How do you grip a patch of protein in which greasy side chains sit right beside amides, hydroxyls and exposed backbone? The nonpolar part needs covering, while any polar group buried along the way needs a partner to replace its water. That is the problem on this face of arsenate reductase from Gammaproteobacteria, and the candidate is a 67-residue helical minibinder. The structures and binding outcomes here all come from computation, with nothing measured.

Target sequence: MPRKTMSATIIYHNPNCSKCRAALTLLQDKGIHADVIDYLVSTPDRHQIMTIINSGVAIEDLIRTHEDAWQALNINLHTASQDDLITAIIQHPNIMQRPIVLHQGLAFIARPPEKLLEIL

Starting binder: DDEENYYYTLANIYYQANYIRELEAQGEPEKARRFRRVARRARRRMIKNLKKLKKKIKKEKKKKKKQ

Co-folded model of the target and the binder:
């Protein structure tokens, strides 16, 4: 089968994160080509974050609340506006949850990585 | 911006449905079933977002008509 179409799969990835490496390996093992975004090197823009939210992931689940950078902001996750939370991720990308896989119009948090098999 | 997000959310629902049909046509009904299960949960959130966006778009249009 010739490969003529653009990838329908994107992974937001941190190569220093074992869960991200495992998720990428699962995609590769299934023969799925994924566009890999190292989100700590190429900080997601507002459109990319909105795409994740508009594909079924709640903004609250995109925030790693244990991160020092998040805690220092003193933002209430449950009362803050969506715009404030998106701004926080753009300004402090290390607070963003990973791995995030966009596959066939569905956004998915692959934690643990083997849950990715539910959509592959 | 709000209208754009509304239509992108609809487009993603369509892509999910189309992929499920493709899996069934390819003889992959178990993959289709698994994907549908996950997509159904995500779709509840996506529909909630569509309702919020629709109200925001309506308010913006009403605001413009008042002046």
């Amino acid at each position: 089968m010739p490969r003529k179409t653009m990838s329908a799969t994107i992974i937001y990835h941190n190569p220093n994160c074992s869960k991200c490496r495992a998720a990428l390996t699962l995609l590769q093992d299934k023969g799925i080509h994924a566009d890999v975004i190292d989100y700590l090197v190429s900080t997601p823009d507002r459109h990319q974050i909105m795409t994740i939210i508009n594909s079924g992931v709640a903004i609250e689940d995109l925030i790693r609340t244990h991160e020092d950078a998040w805690q220092a902001l003193n933002i209430n996750l449950h009362t803050a506006s969506q715009d404030d939370l998106i701004t926080a991720i753009i300004q402090h990308p290390n607070i963003m949850q990973r791995p995030i896989v966009l596959h066939q119009g569905l956004a998915f948090i692959a934690r643990p990585p083997e849950k990715l098999l539910e959509i592959l | 911006d709000d209208e754009e997000n509304y239509y992108y959310t609809l487009a993603n629902i369509y892509y999910q449905a189309n992929y499920i049909r493709e899996l069934e046509a390819q003889g992959e009904p178990e993959k289709a079933r698994r994907f549908r299960r996950v997509a159904r949960r995500a779709r509840r959130r996506m529909i909630k977002n569509l309702k919020k966006l629709k109200k925001k778009i309506k308010k913006e249009k009403k605001k413009k008509k008042k002046q």

In the starting model, the binder's first helix runs past the target's Met50, Asn54, Ser55, Gln104 and Gly105. Its second helix covers the target's Leu106, Phe108 and Ile119 and the loop at Gly56. Each variant is built on and compared with the reference, meaning the best design so far. Residues belong to the binder unless I assign them to the target.

With F35W, predicted engagement of the target wanes. Phe35, in the second helix, lies against the target's Gln104, Leu106 and Ile119. Tryptophan keeps these contacts and adds a hydrogen bond to that isoleucine's backbone, but Val38 loses the target's Leu106. The larger ring may disturb its neighbor's fit.

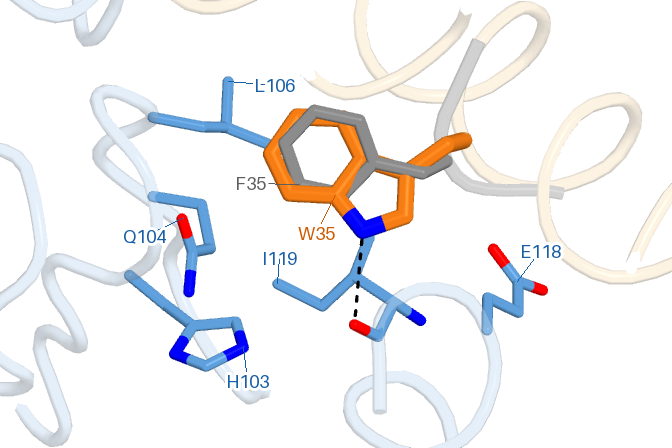
F35W near target Gln104, Leu106 and Ile119, with the old side chain gray, the new one orange and target residues blue. The close-ups each come from a single predicted structure, whose polar contacts are dashed; the text follows the consensus of the predictions, so the two can differ.

The N49Q variant should bind more avidly than the reference. Asn49, further along the second helix, only grazes the target's Ile53. Glutamine rests against it and hydrogen bonds to the target's Asn54 and Gln82, while Arg41 gains a salt bridge to the target's Glu118. One extra methylene apparently brings the amide within reach of partners. This becomes the reference.

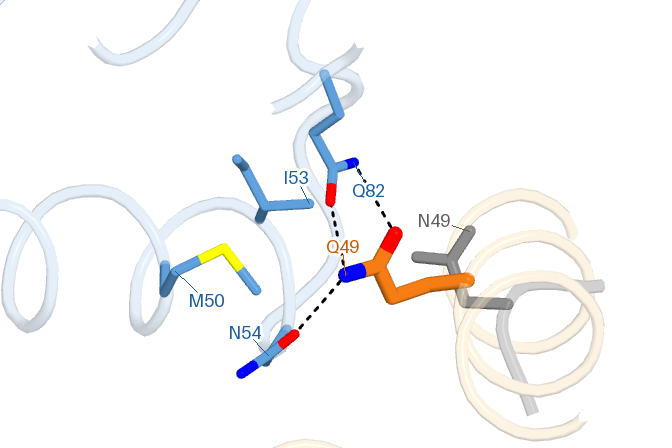
N49Q with target Met50, Ile53, Asn54 and Gln82.

A42E is predicted to underperform the reference by a wide margin. Ala42 sits against the target's Gly56, whereas glutamate meets the target's Leu106 instead, and Arg45 stops nestling against the glycine. Both length and charge could be awkward in this close approach between helix and loop.

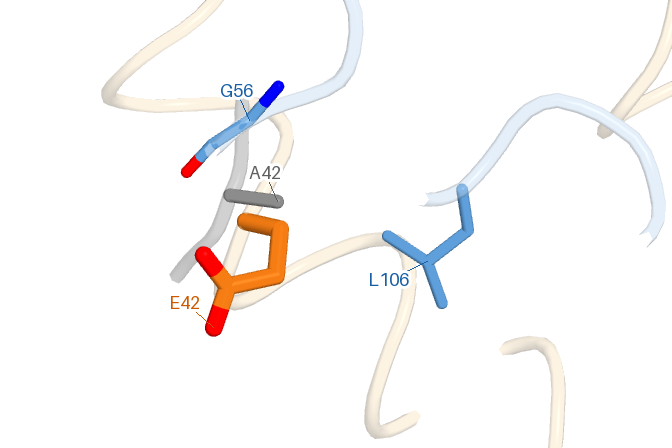
A42E with target Gly56 and Leu106.

Modelled engagement weakens with L53M. Leucine and methionine alike only brush the target's Asn54, but the first helix loses the hydrogen bonds from Asn5 and Thr9 to that residue. The cost seems indirect, perhaps arising from how the two helices sit together.

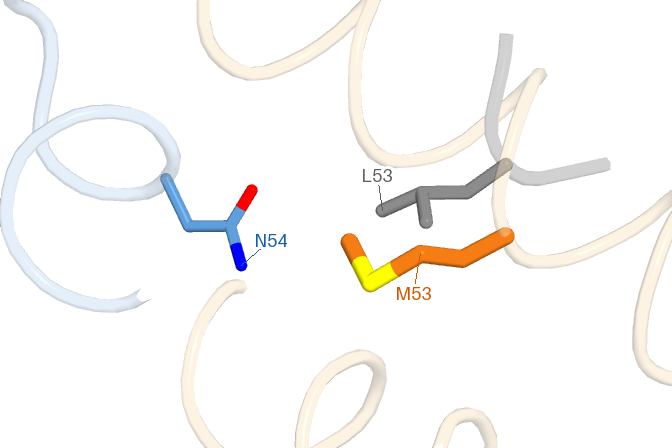
L53M beside target Asn54.

The A42L variant should bind far less avidly than the reference. Leucine reaches both Gly56 and Leu106 of the target, yet Arg45 again loses its snug fit with the glycine, and Arg34 parts from the target's Glu118. Since an uncharged replacement also does badly, size is the likelier problem.

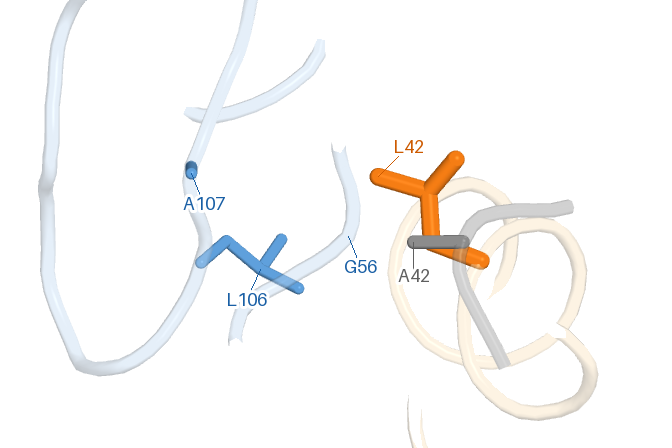
A42L with target Gly56, Leu106 and Ala107.

T9H falls far short of the reference in the predictions. Histidine preserves threonine's contact and hydrogen bond with the target's Asn54. Over on the second helix, however, Ala42, Arg45 and Met46 all lose their packing with the target's Gly56, suggesting that the ring shifts how the binder sits.

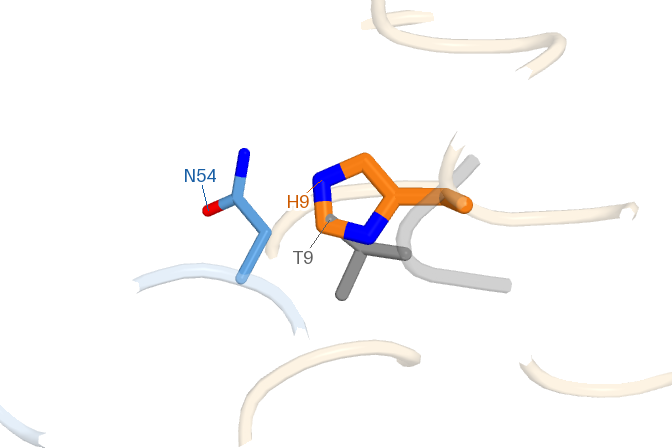
T9H beside target Asn54.

Expected engagement declines with V38L. Val38 fits among the target's Leu106, Phe108 and Ile119. Leucine keeps only the first of these and leans toward the target's Glu118, whose salt bridge passes from Arg41 to Arg37. The compact, beta-branched valine seems to match this hydrophobic patch better.

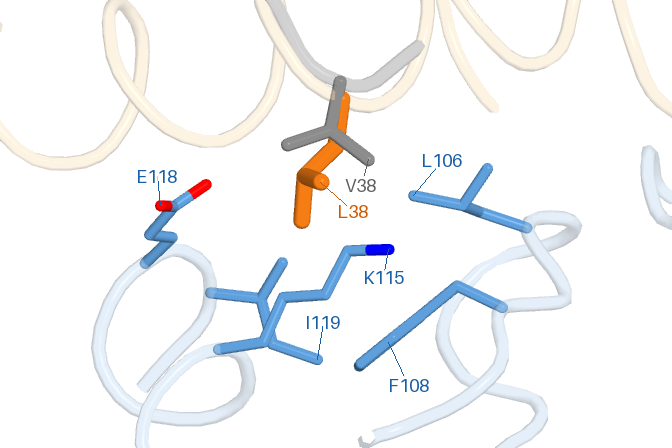
V38L with target Leu106, Phe108, Glu118 and Ile119.

The Q16T variant is expected to bind more tightly than the reference. Threonine gives up glutamine's hydrogen bond to the backbone of target Gly105 but stays against that residue and the adjacent Leu106. Meanwhile, Tyr8 gains contact with the target's Thr51 and Asn54, and Tyr15 hydrogen bonds to its Gln104. A shorter side chain may let the first helix settle closer. The reference now carries Q16T/N49Q.

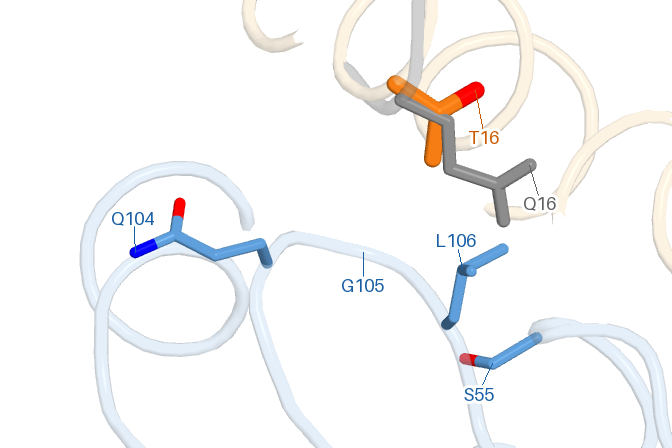
Q16T with target Ser55, Gln104, Gly105 and Leu106.

Y8E is predicted to perform about like the reference. Tyr8 lies across the target's Met6, Thr51 and Asn54. Glutamate drops the methionine and hydrogen bonds to the other two, while Tyr15 loses the target's Gln104. The gains and losses plausibly cancel, and tyrosine stays.

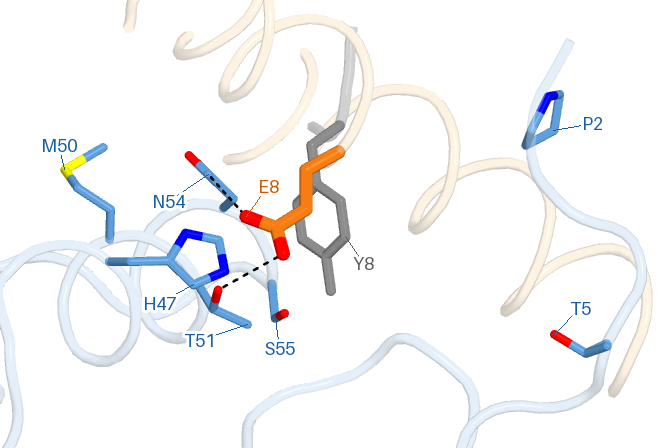
Y8E with nearby target residues including Thr51 and Asn54.

When T9H is made on the current reference, predicted engagement drops sharply. The hydrogen bond to the target's Asn54 again survives, but this time Tyr8 loses the target's Thr51 and Tyr15 its Gln104. In both backgrounds the losses appear elsewhere, consistent with a ring too bulky for this spot.

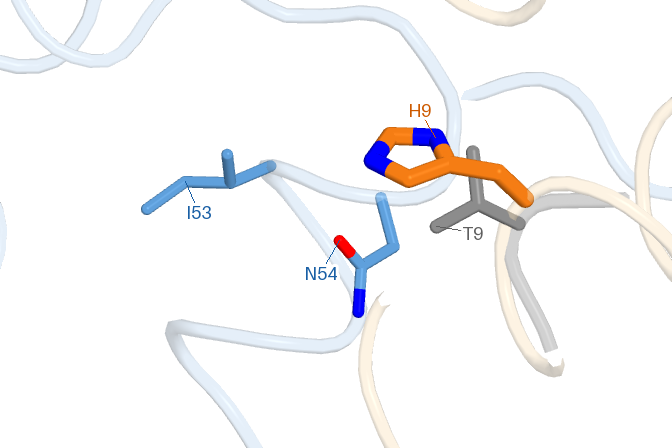
T9H with target Ile53 and Asn54.

The N18D variant should bind much as the reference does. Neither asparagine nor aspartate at this first-helix position makes lasting contact with the target, so the added charge presumably stays in solvent. The change is not kept.

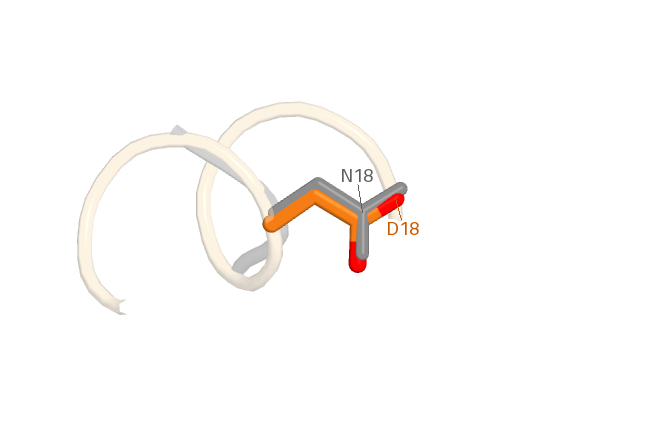
N18D, with no target residue near enough to show.

Y19K is computed to do far worse than the reference. Tyr19 rests against the target's Gln104, and with lysine the binder cannot be placed reliably at all. The flat ring may provide support that a flexible, charged chain cannot, but there are no dependable new contacts to confirm that.

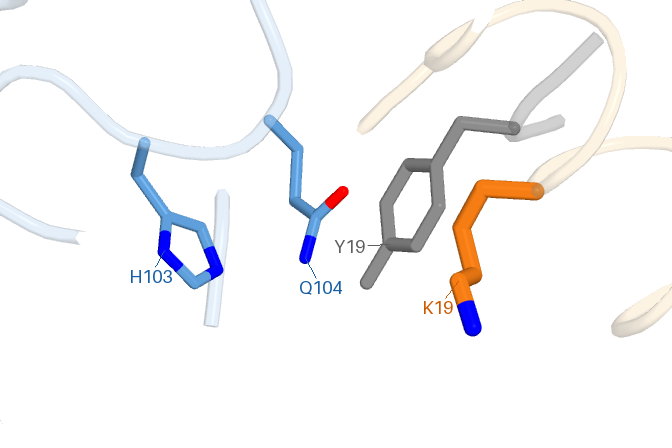
Y19K near target His103 and Gln104, with the variant overlaid on the earlier design's pose.

Modelled engagement is essentially unchanged by A39Y. Tyrosine touches the target's Leu106, as Ala39 does. Thr16 gains a hydrogen bond to the backbone of target Gln104, while Val38 loses the leucine. There appears to be room for a ring here but no net benefit, so alanine remains.

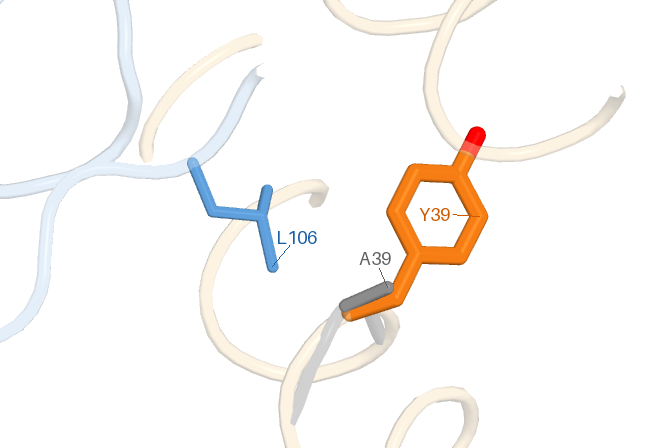
A39Y beside target Leu106.

The R45H variant should bind about as avidly as the reference. Arg45 lies along the target's Gly56 and Val57 and hydrogen bonds to the glycine backbone. Histidine gives up that bond and touches the target's Gly56 and Ala58. Covering the loop may matter more than that particular bond. Arginine is retained.

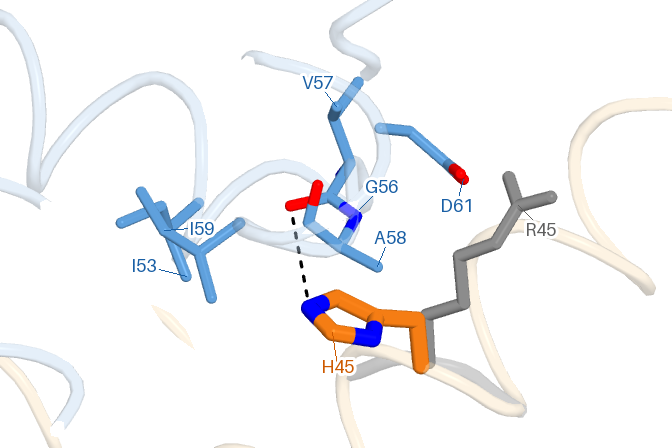
R45H with target Gly56, Val57, Ala58 and Asp61.

A42Y ranks far below the reference in predicted binding. Alanine now only skims the target, whereas tyrosine reaches its Gly56, Leu106, Ala107 and Phe108 and hydrogen bonds to the Ala107 backbone. But Val38 and Ala39 both lose the target's Leu106. As with glutamate and leucine, the larger side chain probably gains its contacts by displacing its neighbors.

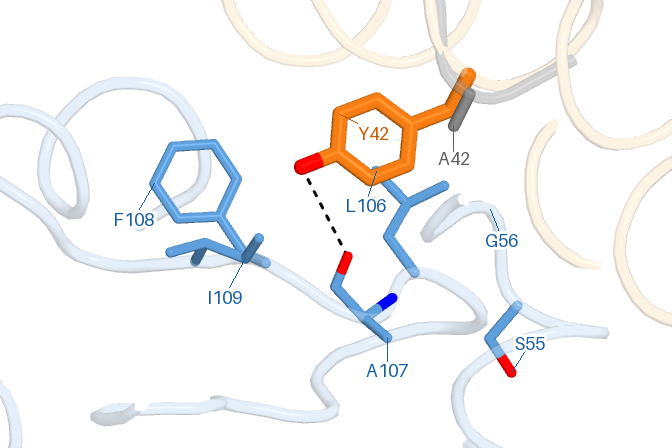
A42Y with target Gly56, Leu106, Ala107 and Phe108.

Computed engagement falls steeply with A39K. The alanine's contact with the target's Leu106 disappears, lysine finds no consistent partner, and the binder adopts a different pose. Because tyrosine is tolerated here, a positive charge beside the hydrophobic patch is a better explanation than bulk.

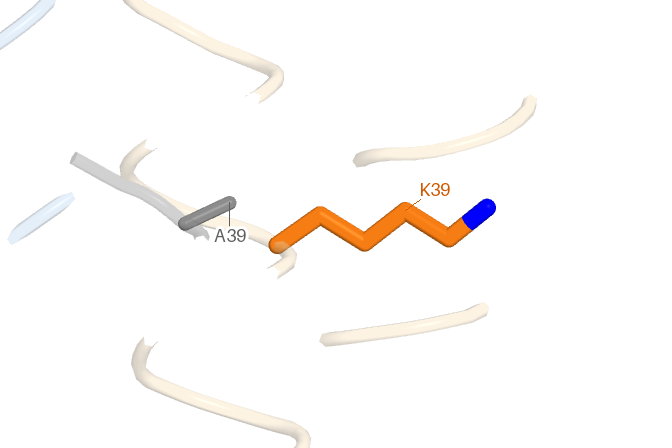
A39K, with the old binder overlaid on the new pose and no target residue near enough to show.

The F35V variant should bind less avidly than the reference. Valine lacks the ring's reach to the target's Gln104 and Leu106 and only grazes its Glu118 and Ile119. Val38 also loses the leucine, as it does with tryptophan at position 35. With both a larger and a smaller residue faring worse, phenylalanine looks like the best fit of those tried.

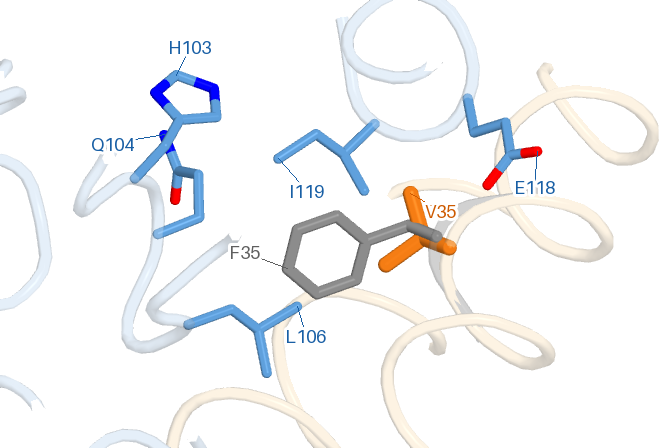
F35V with target Gln104, Leu106, Glu118 and Ile119.

The best design overall is therefore Q16T/N49Q, which is predicted to bind far better than the start and has a confidently modelled interface.

Final binder: DDEENYYYTLANIYYTANYIRELEAQGEPEKARRFRRVARRARRRMIKQLKKLKKKIKKEKKKKKKQ

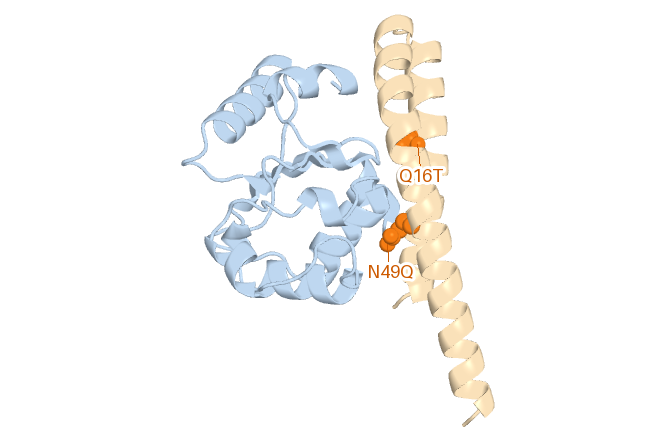
The final complex, with the target pale blue, the binder pale orange and the changed side chains at positions 16 and 49 as orange spheres.

For this target, the predictions favor closely sized nonpolar side chains over its Leu106, Phe108 and Ile119: phenylalanine at binder position 35, valine at 38, and alanine or tyrosine at 39. Position 42, facing the target's Gly56 loop, does best as a small alanine. Around the target's Asn54, they favor a compact threonine at 9 and a glutamine at 49 that also reaches the target's Gln82. Near the target's Gln104 and Gly105, they favor a short threonine at 16 and the tyrosine ring at 19. Asn12 and Tyr15 also supply hydrogen bonds in the final model, though neither is varied.

Positions 8, 18 and 45 each accept the one alternative tried. The things to avoid, on these predictions, are extra bulk at 9, 38 and 42, resizing the ring at 35, lysine at 19 or 39, and methionine in place of Leu53. Above all, check what a new contact does to the rest of the interface, since an added hydrogen bond here often fails to make up for lost fit.